Tuning a nanobody against a DUF2325 domain

The target is a bacterial DUF2325 domain-containing protein, and the sequence shown may be just one domain of it. The binder is a nanobody, numbered sequentially along its chain rather than by an antibody scheme.

Target sequence: MSVVIVGGNDRMAGRYKDICSSYKCKSKVFTQMPADFENKIGKPDLVIVFTGTCSHKMLGGVKKHTEKSGTPVRHLHSSSASALKNLLSEYRS

Starting nanobody: QVQLQESGGGLVQAGGSLRLSCAASGSFSNAQTIDWDRQAPGKQRELVATIYLDGSTSYADSVKGRFTISRDNAKNTVYLQMNSLKPEDTAVYYCNAQVVPGRFKVRNYWGQGTQVTVSS

The predicted pose of the binder on its target:
């Protein structure tokens, strides 16, 4: 499963990737808005937005992209490791 | 299925206030987001304000401090209080709700829009 994470703490970006890998997920993590953000989201199986740490511009970009692509998006207020693990556990086979 | 209806738009002078309402048929208390978007003539649709399931909010920089999103779950209604209105706020305002009915399913419901015109 491929996952895009939007928001979160810069210091946690590596941690988020490690957590996703432990759930057998490929991941991209955007803690800051890069150039060409909407195209860089690509076509993941799931987008996860950390709402407490996501800028409004990033939120708008995610909304615009996922409306076109139909990609599922989930929102989490907490950007903690345990919040991400709890969400990813819903997708275990 | 959720149907959304916006109301409260109109003509107002700069510096004035309006309150927009978005009423839903049926319950959308489990919507993960409810947004207000706007579209001015010849421009792309812009995300103005968002309210999340936990009650937290997000705003575009251009409206921060002037606009307030809120919701009343008992009435299945979301509001946008718009104060200190400027001519650049002139647009059609749309309500959008995102509902997650399944683990890989997200549904977007849109209202038909309400016109806000701010004269100088």
């Amino acid at each position: 499963m491929s996952v895009v994470i939007v928001g979160g703490n810069d210091r946690m970006a590596g941690r988020y990737k490690d957590i996703c890998s432990s759930y057998k997920c490929k991941s991209k993590v955007f803690t800051q808005m890069p150039a060409d953000f909407e195209n860089k989201i690509g076509k993941p199986d799931l987008v996860i937005v950390f709402t407490g740490t996501c800028s409004h511009k990033m939120l708008g970009g995610v909304k615009k992209h996922t409306e076109k692509s139909g990609t599922p998006v989930r929102h989490l207020h907490s950007s903690s490791a345990s919040a991400l693990k709890n969400l990813l556990s819903e997708y275990r086979s | 299925q959720v149907q959304l209806q916006e109301s409260g738009g109109g003509l107002v002078q700069a510096g004035g206030s309006l309150r927009l309402s978005c009423a839903a048929s049926g319950s959308f208390s489990n919507a993960q987001t409810i947004d207000w978007d706007r579209q001015a003539p010849g421009k792309q649709r812009e995300l103005v304000a968002t309210i999340y399931l936990d009650g937290s909010t997000s705003y575009a920089d251009s409206v921060k401090g002037r606009f307030t999103i809120s919701r009343d779950n008992a009435k299945n209604t979301v509001y946008l209080q718009m104060n200190s209105l400027k001519p650049e706020d002139t647009a059609v305002y749309y309500c959008n709700a995102q509902v997650v009915p399944g683990r890989f399913k997200v549904r977007n419901y849109w209202g038909q829009g309400t016109q806000v015109t701010v004269s100088s």

The site spans a target helix carrying H56, L59 and K63, a strand carrying V73 and H75, loop residues T51, P72 and H77, and nearby M1 and Y91. At the start, the nanobody's framework and CDR2 meet the helix, CDR1 reaches K63 and the strand, and CDR3 lies against P72 and Y91.

All the structures and binding outcomes here are computed, and none is measured. Each mutant is built on the baseline, the best design so far, and every replacement is in the binder.

Mutant 1. The grip of the V106Q mutant on the target is predicted to tighten. In CDR3, valine only packs against target P72. Glutamine keeps that contact, extends to target V73 and hydrogen-bonds to its backbone, although binder F104 leaves P72. An amide that pairs with the strand's backbone plausibly explains the gain. V106Q enters the baseline.

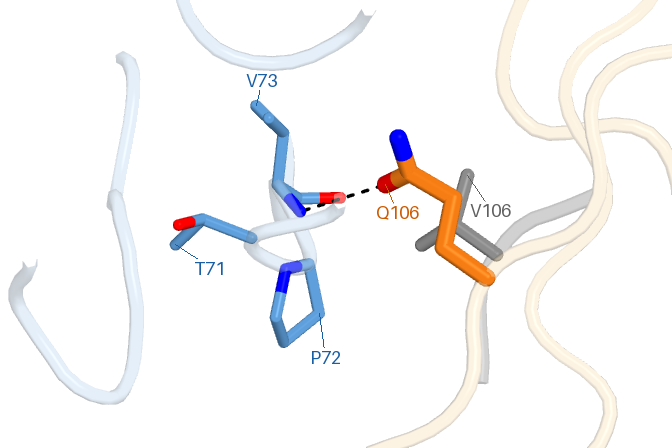
V106Q beside target T71, P72 and V73, with the old side chain gray, the new one orange and the target's residues blue. Only one of the repeated predictions is pictured each time, with dashes for its possible hydrogen bonds; the discussion ignores those that don't recur across predictions.

Mutant 2. Q32L/Y52I is expected to weaken the complex. In CDR1, Q32 hydrogen-bonds to the backbone of target V73 and H75, bonds that a leucine side chain cannot make, and L32 only grazes the strand. In CDR2, I52 packs against target T51 and H75 as tyrosine does. The lost bonds are a reasonable suspect, but the two replacements cannot be separated. The baseline stands.

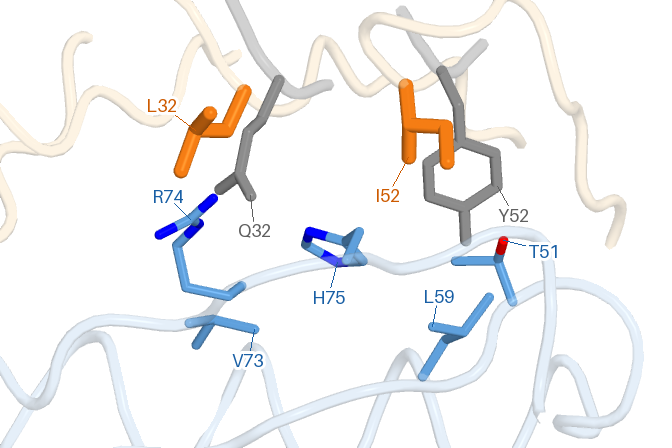
Q32L and Y52I with target T51, L59, V73, R74 and H75.

Mutant 3. Next is Q98R, and predicted affinity for the target falls sharply. Q98, in CDR3, only brushes target H75, and with arginine there the complex has no reliable pose. A long, positive side chain may fit poorly near target K63 and R74, but there are no contacts to confirm this. Q98 stays.

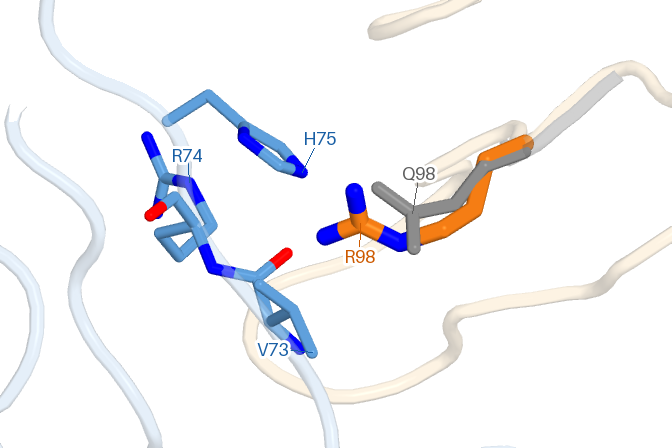
Q98R laid onto the earlier design's pose, near target V73, R74 and H75.

Mutant 4. The T33D/Y52F mutant shows no real gain or loss in predicted binding. In CDR1, D33 keeps threonine's packing on target H75 and adds a salt bridge to target K63, while F52 adds target L59 to tyrosine's contacts. However, binder D37, N96 and W110 all lose hold of K63, so the new bridge may simply displace existing partners. Neither replacement is kept.

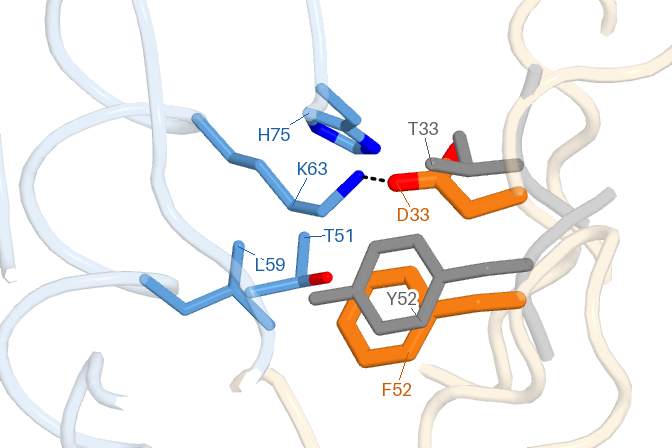
T33D and Y52F with target T51, L59, K63 and H75.

Mutant 5. Adding Y52F/S56T to the binder should make binding tighter, by prediction. F52 again packs against target T51, L59 and H75, this time without disturbing K63's partners. A ring with no hydroxyl may settle more easily against the leucine. Binder position 56, also in CDR2, only skims target H77 as either serine or threonine. The contacts point to F52, though neither replacement is tested alone, and both join the baseline.

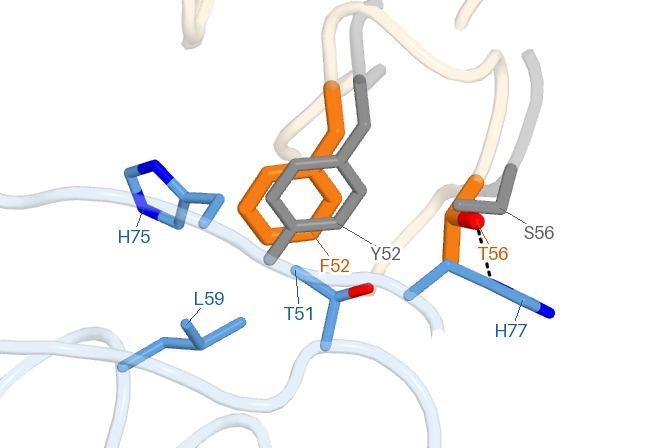
Y52F and S56T with target T51, L59, H75 and H77.

Mutant 6. D54Y/F104M is predicted to leave complex formation essentially unaffected. D54, in CDR2, is only marginally in contact with target H77, and tyrosine finds no lasting partner. In CDR3, M104 keeps phenylalanine's packing on target Y91 and exchanges target M1 for D45. A flexible nonpolar side chain seems an adequate substitute here, but the baseline is unchanged.

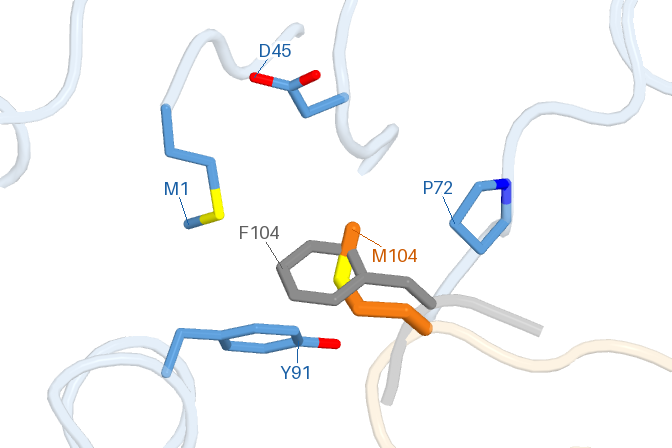
F104M with target M1, D45, P72 and Y91.

Mutant 7. The modelled grip of the V100L mutant on the target tightens. In CDR3, valine hardly reaches target V73, whereas the longer leucine packs against target P72. Binder Q106 trades its own P72 packing for a backbone-to-backbone hydrogen bond with target G70, N108 meets target E67, and Q32 loses its bond to target H75. Nonpolar cover for the proline ring, along with the loop's adjustment, probably accounts for the gain. V100L is carried forward.

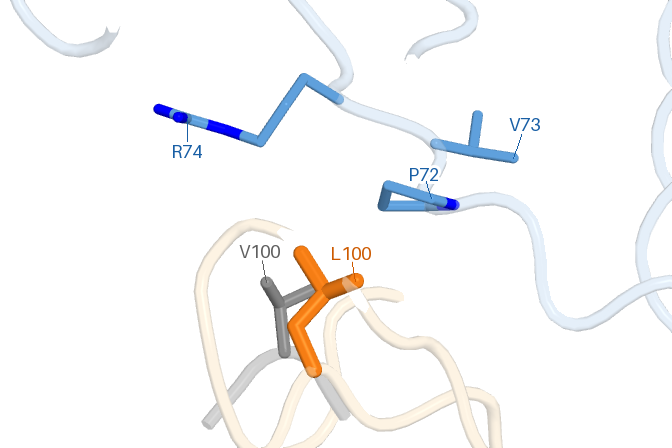
V100L with target P72, V73 and R74.

Mutant 8. F52Y/D54E is expected to weaken the complex. Y52 touches the same target residues as phenylalanine, while E54 reaches farther than aspartate, hydrogen-bonding to target T51 and packing on H77. The contacts look richer and so do not explain the result. Burying polar groups may cost more than the new bond repays. The baseline keeps F52 and D54.

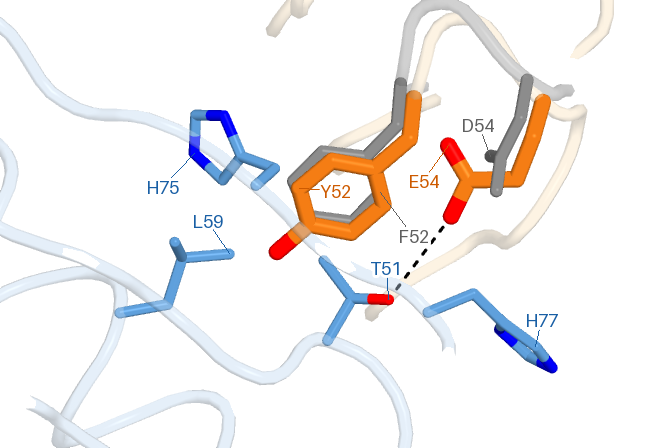
F52Y and D54E with target T51, L59, H75 and H77.

Mutant 9. With T50R/Y59R, both in CDR2, predicted affinity is about maintained. R50 gives up threonine's packing on target L59 and brings a positive charge near target K63. Binder position 59 bonds to target H56 through its backbone, so arginine preserves that link. The contacts do not show why the like charges cost so little. The pair is set aside.

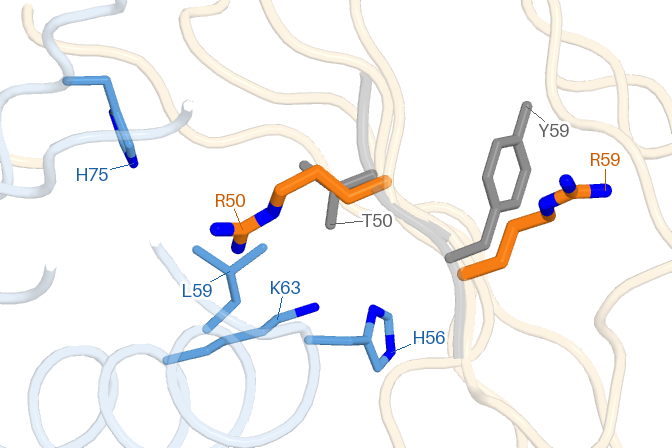
T50R and Y59R with target H56, L59, K63 and H75.

Mutant 10. The D54G/R103D mutant is predicted to bind the target less well. In CDR3, R103 hydrogen-bonds to the backbone of target E90 and lies against Y91. Aspartate, short and negative, holds neither, and binder Q106 also loses its bond to target G70. G54 gives up only a faint touch on target H77, making the arginine the likelier loss, though it is not isolated. The baseline stands.

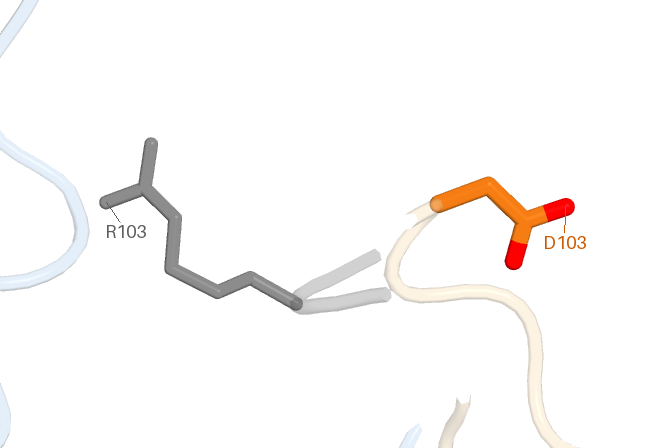
R103D, with the old binder laid onto the new pose and no target residue close enough to draw.

Mutant 11. Adding L100V/N108Y should make little difference to predicted binding. V100 loses leucine's packing on target P72. In CDR3, Y108 keeps asparagine's contact with target E67 and also reaches K63, while binder Q98 and Q106 gain bonds to the target's backbone. Since leucine outperforms valine in mutant 7, these additions may be offsetting its removal. Neither replacement is adopted.

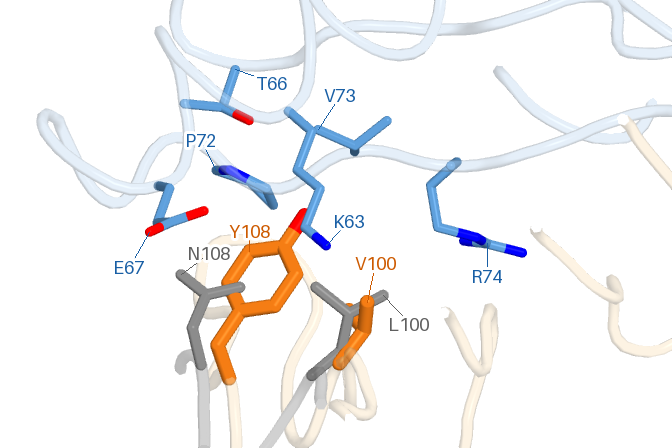
L100V and N108Y with target K63, T66, E67, P72, V73 and R74.

Mutant 12. F52R/F104I is predicted to strongly disfavor complex formation. In the baseline, F52 rests on target T51, L59 and H75, and F104 on target Y91. With both rings gone, no dependable pose emerges. A charge at the largely nonpolar contact of position 52 is a plausible cause, but the branched isoleucine may contribute too. Both phenylalanines stay.

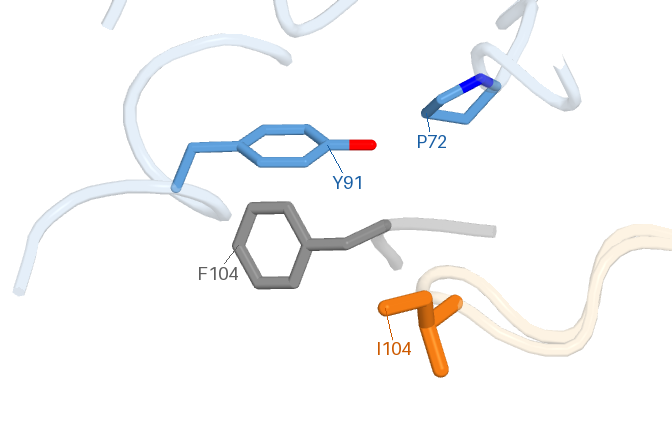
F104I laid onto the earlier design's pose, near target P72 and Y91.

Mutant 13. The predicted grip of the S58I/L100E mutant loosens greatly. In CDR2, I58 turns serine's hydrogen bond to target H56 into mere packing, and binder Y59 and A60 lose their backbone bonds to that histidine. E100 leaves target P72 for a salt bridge with R74. Neither this bridge nor new bonds from binder D54 to target T51 and H77 seem to compensate for disturbing H56 and P72. The baseline is retained.

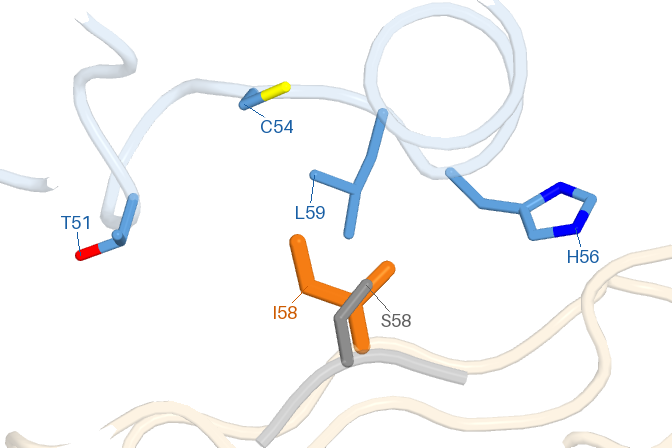
S58I with target T51, C54, H56 and L59.

Mutant 14. Q98T/N108T is expected to strengthen the complex. Q98 just grazes target K63 and N108 packs on target E67, yet neither threonine makes a lasting contact. Binder Q106 regains target P72 and loses its bond to G70. These contacts do not explain the gain, though threonine's preference for extended backbone could help shape CDR3. Both replacements enter the baseline.

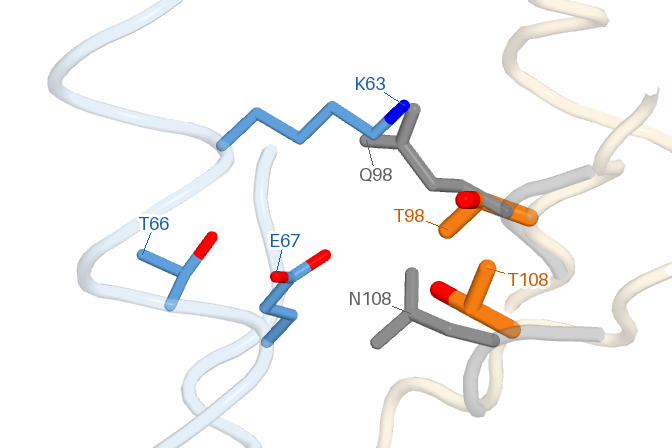
Q98T and N108T near target K63, T66 and E67.

Mutant 15. With S58D/P101L, predicted affinity improves. D58 keeps serine's hydrogen bond to target H56 and adds packing on target H56 and L59. A carboxylate is a natural partner for a histidine ring. Position 101, in CDR3, has no stable contact before or after, but removing proline may relax the loop. Binder Q106 gains a bond to target T66 and binder T56 settles against target H77, while A60 swaps its bond to H56 for packing. The credit cannot be divided, and both replacements are carried forward.

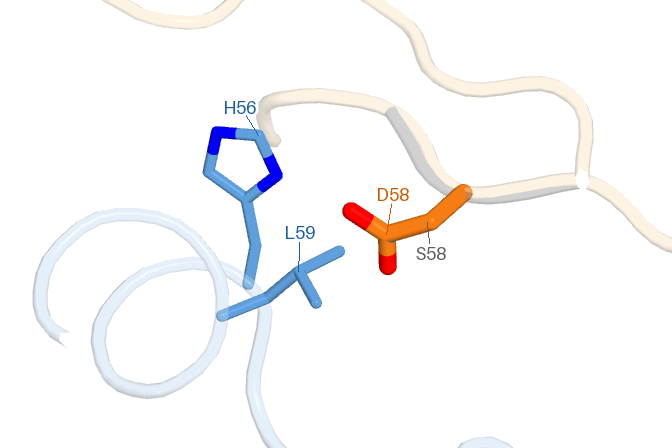
S58D with target H56 and L59.

Mutant 16. The F52W/F104W mutant is predicted to bind the target far worse. Each tryptophan touches the same target residues as the phenylalanine it replaces: T51, L59 and H75 for position 52, and M1 and Y91 for 104. However, binder T56 leaves target H77, and Y59 loses its backbone bond to target H56. Extra bulk may be pushing CDR2 out of place, though either ring could be responsible. The baseline stands.

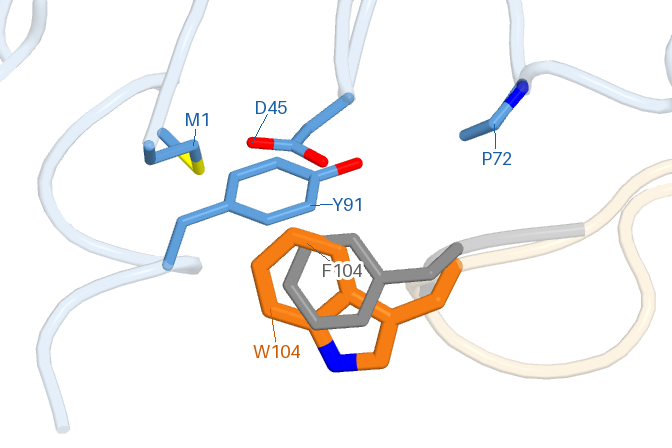
F104W with target M1, D45, P72 and Y91.

Mutant 17. Adding F52D should make modelled binding much weaker. Aspartate hydrogen-bonds to target H75 but gives up the ring's packing on target T51, L59 and H75, and binder T56 loses target H77. This single replacement shows that the position matters, and suggests that a small charged group cannot stand in for a broad nonpolar surface. F52 stays.

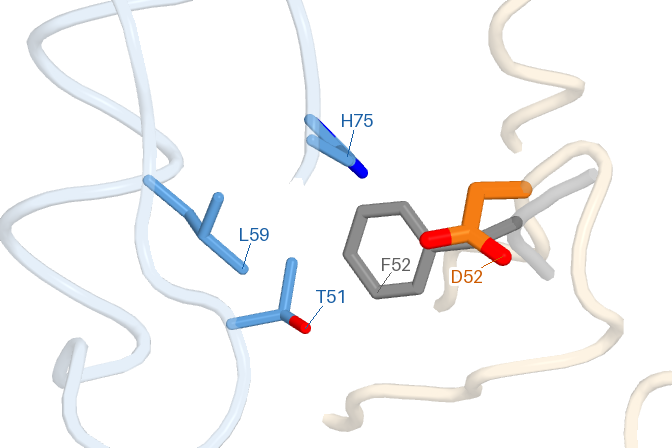
F52D with target T51, L59 and H75.

Mutant 18. Q106F is predicted to strongly disfavor complex formation. Q106 hydrogen-bonds to target T66 and the backbone of T71 and V73, while its own backbone pairs with G70. Phenylalanine packs along the same stretch but makes none of these bonds, and binder L100 loses target P72. As with the starting valine, packing alone appears to serve this position less well. Q106 stays.

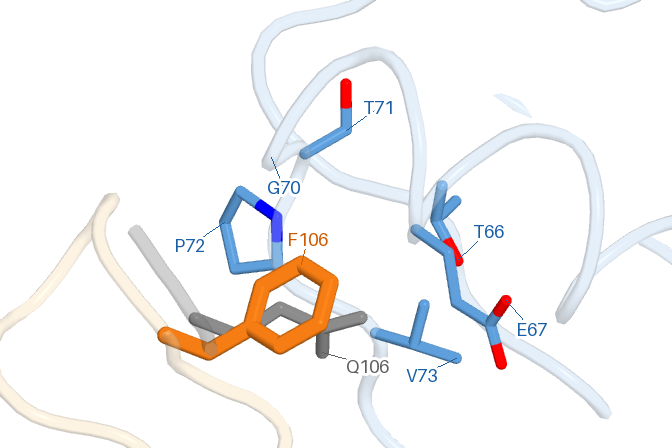
Q106F with target T66, E67, G70, T71, P72 and V73.

The best design overall is mutant 15, carrying Y52F/S56T/S58D/Q98T/V100L/P101L/V106Q/N108T. It is predicted to bind far better than the starting nanobody, with a confidently modelled interface.

Final nanobody: QVQLQESGGGLVQAGGSLRLSCAASGSFSNAQTIDWDRQAPGKQRELVATIFLDGTTDYADSVKGRFTISRDNAKNTVYLQMNSLKPEDTAVYYCNATVLLGRFKQRTYWGQGTQVTVSS

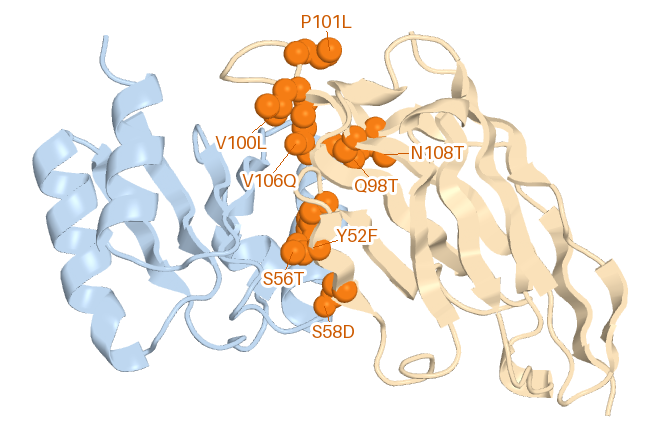
The whole final complex, with the target pale blue, the binder pale orange and side chains that differ from the start as orange spheres.

The predictions favor a binder that gives each part of this site its own chemistry. The clearest evidence is for glutamine at binder 106, bonding to target T66 and the backbone from G70 to V73, and phenylalanine at 52, covering target T51, L59 and H75. Leucine at 100 suits target P72. Target H56 appears to want a hydrogen-bonding side chain at binder 58, such as aspartate, alongside backbone bonds from binder L47 and Y59.

In the final model, target K63 is held by binder D35, D37, N96 and W110, and target E67 pairs with binder R45, though none of these binder positions is varied. Binder R103 and F104 cover target Y91, and methionine seems tolerable at 104. Threonines at 98 and 108 are favored as a pair, without direct contact.

The predictions argue against aspartate at 52, arginine at 98 and a purely nonpolar side chain at 106. Less certainly, because they come with other replacements, they discourage arginine at 52, tryptophan at 52 or 104, leucine at 32, isoleucine at 58, and acids at 100 or 103. A new salt bridge or hydrogen bond is no guarantee of better predicted binding, especially when established contacts are lost along the way.